# Designing a nanobody against an ankyrin repeat protein

The target is an ankyrin repeat domain-containing protein from Verrucomicrobiales.

Target sequence: MSSTRPEWYQFRDVLERADFSAASALLEGDSSLLHKENGIGESVLHFLAVENNQPAIEWLHTRGADLNATNKFGTPLLFEMAQLGYRDLLLWLVEHGADPKRKDAQGQRIDEYLAEFDKPEMIEFIKQHITP

Starting nanobody, numbered sequentially along the chain: QVQLVESGGGLVQPGRSLRLSCAASGYSISRFPNAWYRQAPGKQRELVASIDPRGQTAYADSVKGRFTISRDNGKNTVYLQMNSLKPEDTAVYYCNVRSPRYWGQGTQVTVSS

Here is the predicted structure of the unmutated complex.
Amino acid sequence: MSSTRPEWYQFRDVLERADFSAASALLEGDSSLLHKENGIGESVLHFLAVENNQPAIEWLHTRGADLNATNKFGTPLLFEMAQLGYRDLLLWLVEHGADPKRKDAQGQRIDEYLAEFDKPEMIEFIKQHITP
Amino acid sequence: QVQLVESGGGLVQPGRSLRLSCAASGYSISRFPNAWYRQAPGKQRELVASIDPRGQTAYADSVKGRFTISRDNGKNTVYLQMNSLKPEDTAVYYCNVRSPRYWGQGTQVTVSS
Repeated sequence: MSSTRPEWYQFRDVLERADFSAASALLEGDSSLLHKENGIGESVLHFLAVENNQPAIEWLHTRGADLNATNKFGTPLLFEMAQLGYRDLLLWLVEHGADPKRKDAQGQRIDEYLAEFDKPEMIEFIKQHITP
Repeated sequence: QVQLVESGGGLVQPGRSLRLSCAASGYSISRFPNAWYRQAPGKQRELVASIDPRGQTAYADSVKGRFTISRDNGKNTVYLQMNSLKPEDTAVYYCNVRSPRYWGQGTQVTVSS
């Protein structure tokens, strides 16, 4: 399945190295790259967010990428960023339209999700800065 | 520094099983998504299986029902149980972590009669 999408990897690679001119050219040739997913249901935006690549996320946002997408398990991007401890990216996402009050596919809010990982400091951070 | 070491590959007959291990150091496997990829000669590296921090799993269609990814957090090790092996499964298998992105050295699996 994933071997049939070399253009997904090409798009990821140019964004990873901040070659936004090349990324723009690829999108002009195939606008579906903005939403195209890998084998675990991640767009290039989602993939690079997991790697804490905020410059790429900001660029993708200017091109209309969906900050509220989930992976194939129904886990919101925001929950993954919180669990990984990416505080700056987490704040940026919320400021630009990611919904901190949504529930995952198991019906859990972000604080309930984080409790599974023993992240009390991140839960408090979210309470103070995101969902007071 | 993150280090991933694969083991458990080998030559087996079709229909047999192998279990691959990926021992991690410098990194906790429970915090990050982990994956197995494979690359057959002359082909692109392809995603085979993944496991997220919650323990949820995803599989390529070609291995679904035959392969199982799992982990042992106490041993900091990710596994790929490969059952009902076929010649088409012949490849170098790599484990992978994504924050930061690291690859193991690979372990060869050859399925041949």

All structures and binding outcomes here are computed predictions, not laboratory measurements.

## 1. R31Q and R54N

In the starting nanobody, our first template, CDR1's R31 hydrogen-bonds through its backbone to target Q83. CDR2's R54 forms salt bridges with target D104 and E116 and contacts Q106, Q108 and Y113. What do R31Q and R54N do together?

The design scores far below the template and is dropped. No reliable binding pose emerges. Losing R54's salt bridges is a plausible cause, but the swaps cannot be judged separately.

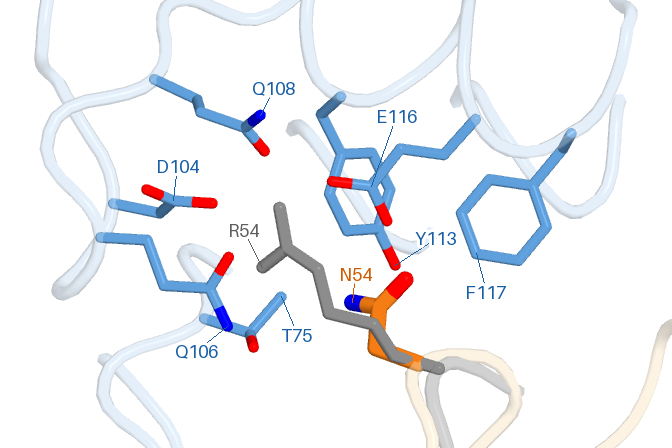
R54N overlaid on the earlier pose, with the old side chain gray, the new one orange, and target residues, including D104 and E116, blue. Dashes in these pictures mark polar contacts in a single prediction; the text follows the consensus of the predictions, so the two can differ.

## 2. P100E

The binder's P100, in CDR3, has no lasting contact with the target. How does P100E fare?

It scores above the template and replaces it. The pose shifts, and E100 hydrogen-bonds to target T4, Y9 and the G39 backbone while resting against N38. Binder R98 loses its salt bridge to target E42. Glutamate probably helps by reaching polar groups that proline cannot engage.

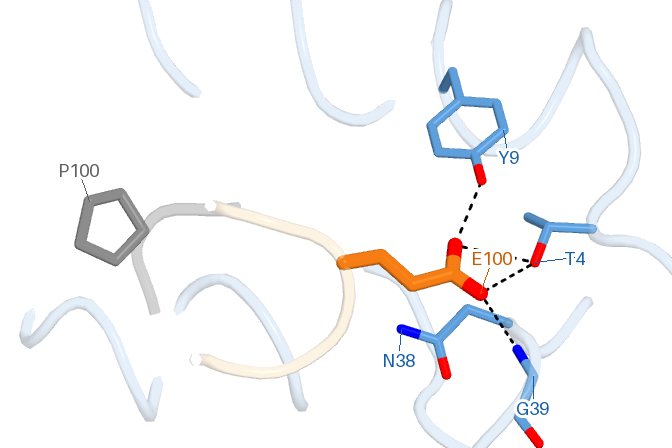
P100E beside target T4, Y9, N38 and G39, with the old binder overlaid on the new pose.

## 3. F32Y

CDR1's F32 lies against target V50 and L84. What happens when F32Y adds a hydroxyl?

The design scores about level with the template, so F32 stays. Tyrosine meets the same hydrophobic residues, suggesting that the ring does the work and the hydroxyl adds little.

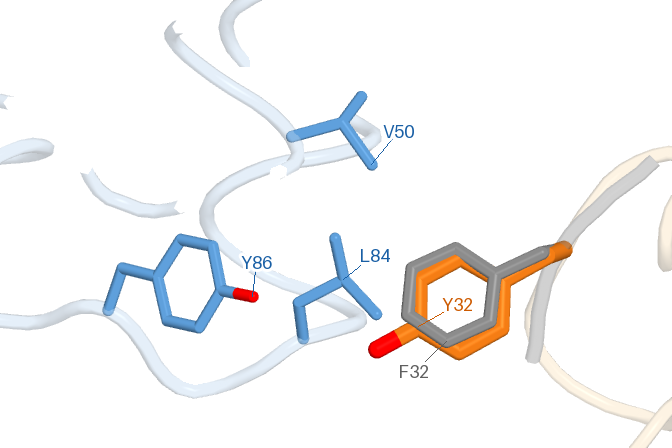
F32Y near target V50, L84 and Y86.

## 4. P33M and S99M

CDR1's P33 touches target I40. So does CDR3's S99, which also hydrogen-bonds to target N38 and E42. What comes of P33M with S99M?

Little changes overall, and neither swap is kept. M33 reaches target I40 and F73, while M99 lies along I40, E42, H46, F47 and V50. The added packing may be offset by hydrogen bonds lost at binder positions 99 and 100.

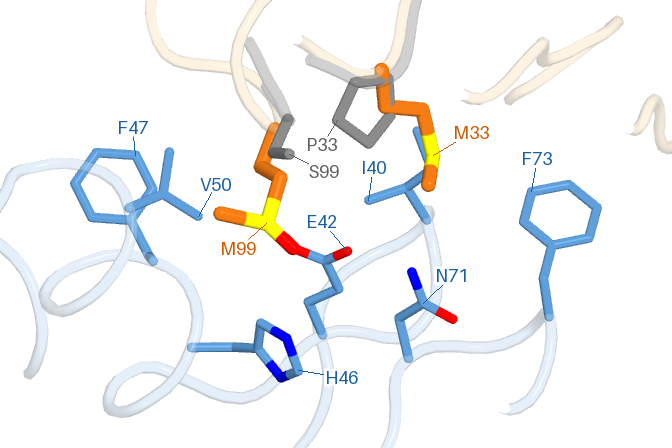
S99M and P33M among target residues including I40, E42, F47 and F73.

## 5. R98N

In CDR3, R98 forms a salt bridge with target E51. Where does R98N place the design?

It scores below the template, which keeps R98. Asparagine only grazes target V50. Short and neutral, it cannot replace the charge pairing, which likely explains the drop.

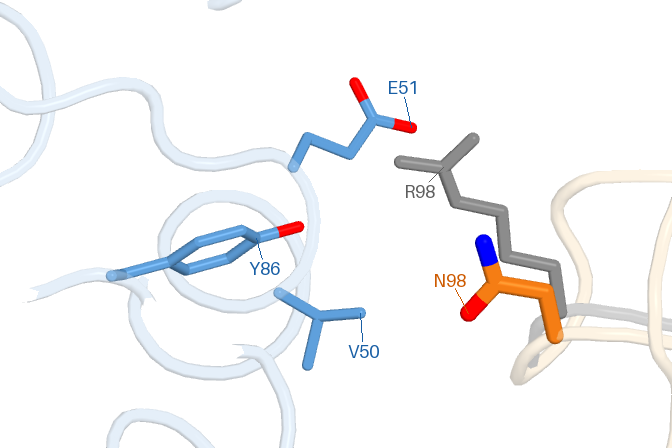
R98N near target V50, E51 and Y86.

## 6. Q56L

CDR2's Q56 rests on target F73 and hydrogen-bonds to Q106. What is the effect of Q56L?

This design scores above the template, and L56 is carried forward. Leucine packs against both target residues. A hydrophobic side chain beside the F73 ring seems to outweigh the hydrogen bonds to Q106 lost from binder positions 54 and 56.

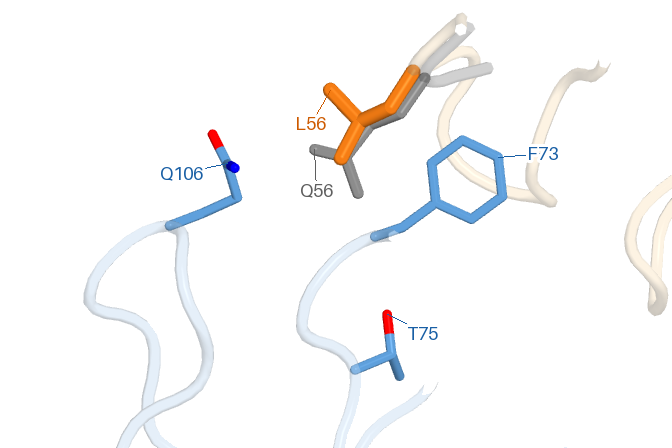
Q56L beside target F73, T75 and Q106.

## 7. R98Y

In this template, binder R98 pairs with target E51 and also touches V50, hydrogen-bonding to its backbone. How does R98Y compare?

Scoring below the template, it is set aside. Tyrosine still lies against target V50 and E51 but makes neither the salt bridge nor the hydrogen bond. Taken with R98N, this suggests that neutral side chains, small or large, cannot stand in for the charge.

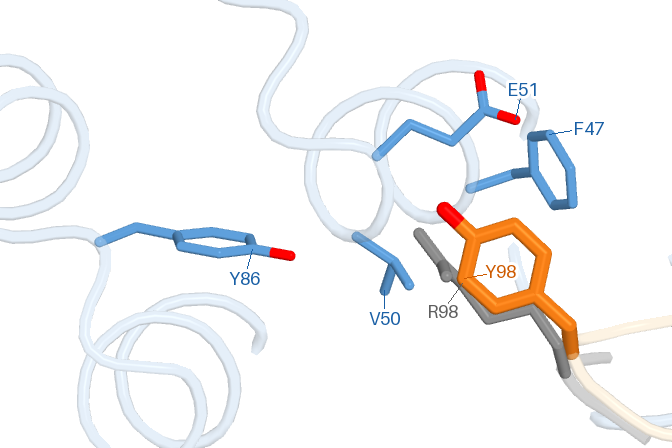
R98Y near target F47, V50, E51 and Y86.

## 8. P33I

Binder P33 sits against target I40. What does the branched side chain of P33I bring?

The result is roughly a tie, and proline remains. Isoleucine touches target F73 as well as I40, but binder R98 loses its packing with target V50, and binder S99 its hydrogen bond to target N38. Gains and losses may cancel.

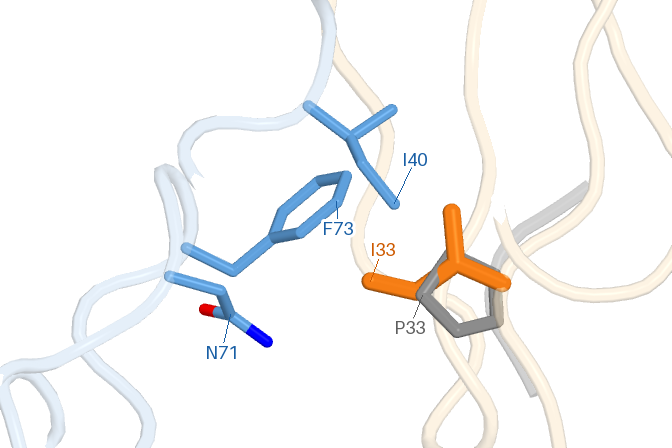
P33I beside target I40, N71 and F73.

## 9. R31D and A58L

Binder R31 hydrogen-bonds to target Q83 and L84 and lies near the positively charged K119. CDR2's A58 only brushes target K72 and F73. What follows from R31D with A58L?

The pair scores above the template, and both swaps are adopted. D31 retains the backbone hydrogen bond to target Q83, while L58 settles against K72 and F73. Relief of charge repulsion, fuller packing or both could be responsible, since neither swap is tested alone.

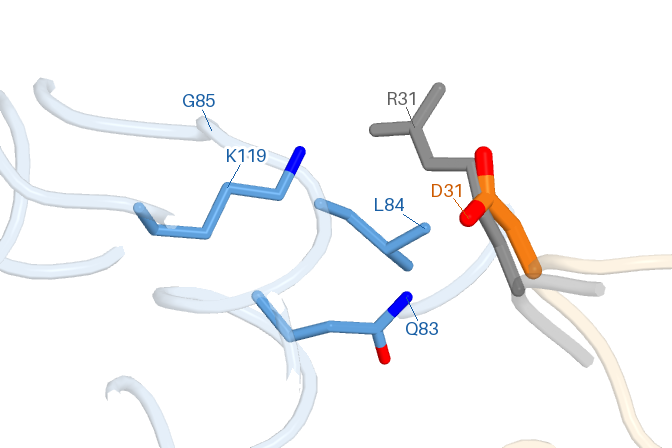
R31D near target Q83, L84, G85 and K119.

## 10. D31N and R101G

Binder D31 bonds through its backbone to target Q83. CDR3's R101 forms salt bridges with target E16 and E51 and leans on F47. How do D31N and R101G fare together?

They score far below the template and are discarded. N31 hydrogen-bonds to target Q83 and touches L84, but G101 scarcely reaches F47. The lost salt bridges are the likeliest cause, although removing the charge at position 31 may contribute.

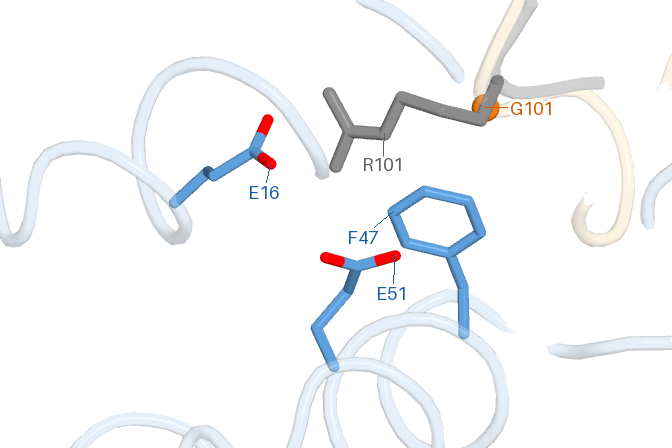
R101G beside target E16, F47 and E51.

## 11. L56I

Binder L56 contacts target F73 and Q106. Does moving its branch point with L56I matter?

The design scores about even with the template, so leucine is retained. Isoleucine has the same partners, and this site appears to accept either hydrophobic shape.

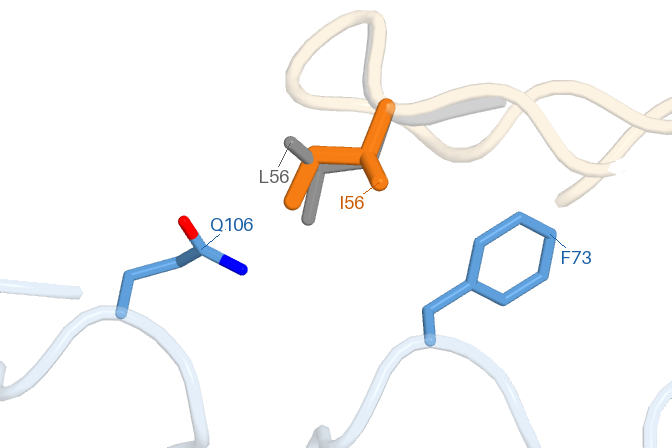
L56I beside target F73 and Q106.

## 12. R98K

Binder R98 still makes its salt bridge to target E51. What does R98K do?

It makes no clear difference, and the template stands. Lysine preserves the salt bridge that asparagine and tyrosine lack, supporting the inference that positive charge is what counts here.

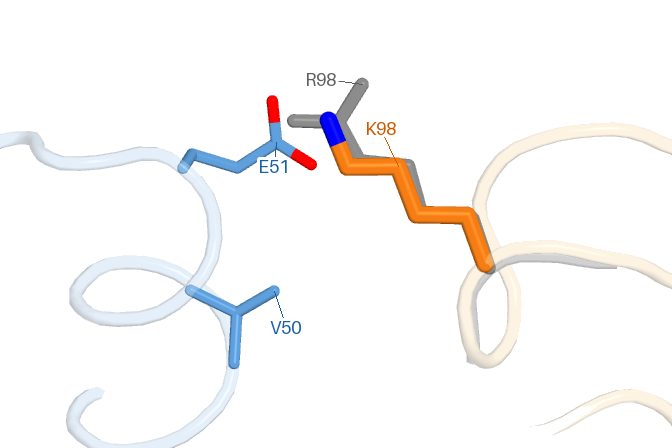
R98K near target V50 and E51.

## 13. P53L

CDR2's P53 rests against target F117. How does the design respond to P53L?

It scores below the template, so P53 stays. Leucine touches target Q83 as well as F117, but binder D31 loses its backbone hydrogen bond to Q83. The larger side chain may disturb that bond, or the loop may need proline's rigidity.

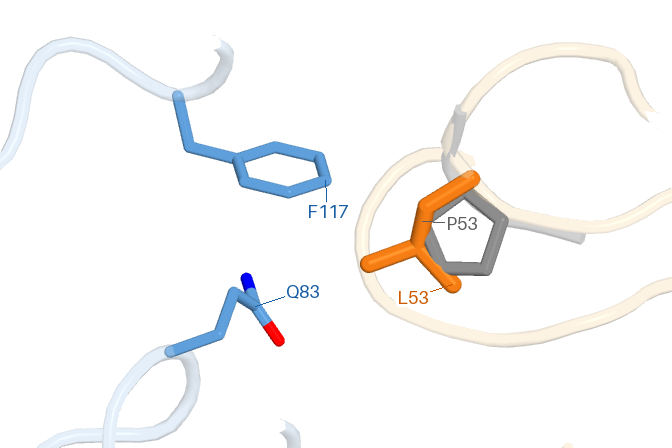
P53L beside target Q83 and F117.

## 14. P33W

Binder P33 remains in contact with target I40. What happens with the aromatic swap P33W?

This design scores far below the template and is not kept. Tryptophan touches target I40 and F73, just as the tolerated methionine and isoleucine do, so the contacts alone do not explain the fall. Its large, rigid ring system may crowd the site.

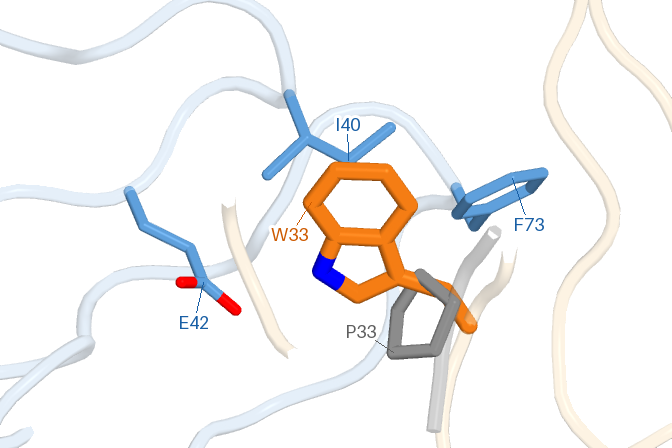
P33W near target I40, E42 and F73.

## 15. S50V and L56V

CDR2's S50 makes only glancing contact with target I40 and F73, while binder L56 meets target F73 and Q106. What results from S50V with L56V?

Together they score below the template, which is unchanged. V50 packs against target I40 and F73, whereas V56 keeps F73 but loses Q106. Shorter reach at 56 or extra bulk at 50 could account for the decline.

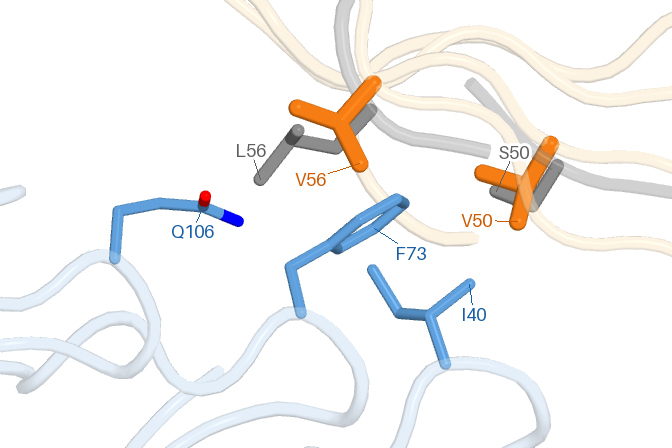
L56V and S50V beside target I40, F73 and Q106.

## 16. S50N

With binder S50 just within reach of target I40 and F73, how does S50N fare alone?

It scores far below the template, and serine stays. Asparagine makes fuller contact with both residues, which by itself does not explain the loss. It may press a polar amide into a tight hydrophobic spot without hydrogen-bonding partners.

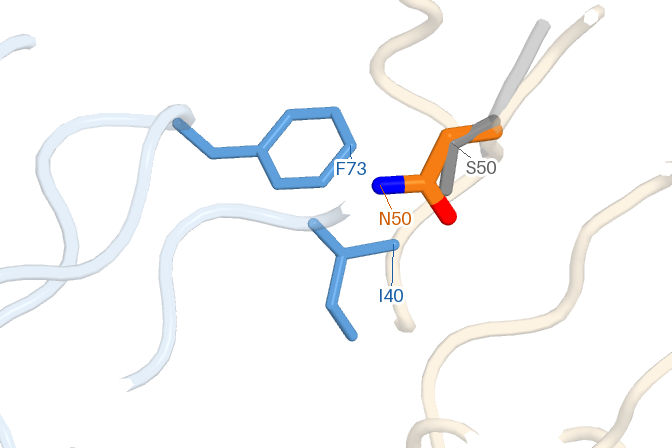
S50N beside target I40 and F73.

## What the predictions favor

The best design is design 9, which carries R31D, Q56L, A58L and P100E. It scores far above the starting nanobody, and its interface is predicted with confidence.

Final sequence: QVQLVESGGGLVQPGRSLRLSCAASGYSISDFPNAWYRQAPGKQRELVASIDPRGLTLYADSVKGRFTISRDNGKNTVYLQMNSLKPEDTAVYYCNVRSERYWGQGTQVTVSS

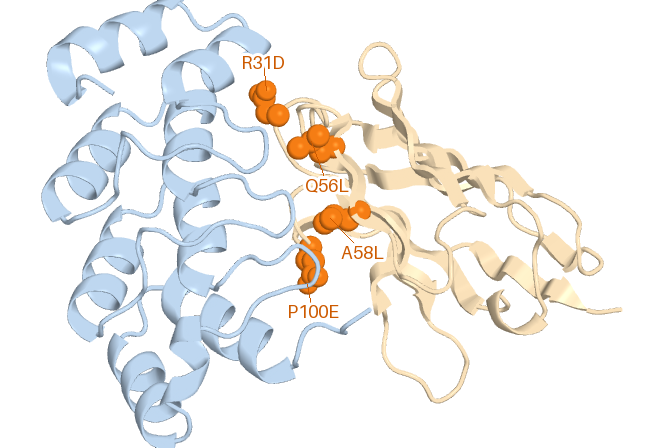
The final complex, with the target pale blue, the binder pale orange and side chains that differ from the start as orange spheres.

In CDR3, the predictions favor charged and polar side chains: arginine or lysine at 98 for target E51, and glutamate at 100 for target T4, Y9 and G39. Arginine at 101, bridging target E16 and E51, also looks important, though it is changed only in a paired swap.

Around target F73, they favor leucine or isoleucine at binder position 56. Binder L58 and D31 are supported as a pair. An aromatic ring at 32 covers target V50 and L84, proline at 53 meets target F117, and arginine at 54 probably anchors CDR2 at target D104.

The predictions argue against neutralizing position 98 and probably against removing the arginines at 54 and 101. They also disfavor tryptophan at 33, leucine at 53 and asparagine in place of the small serine at 50. Each of these three swaps adds contact yet lowers the design's standing, so fit appears to matter more than simply touching more of the target.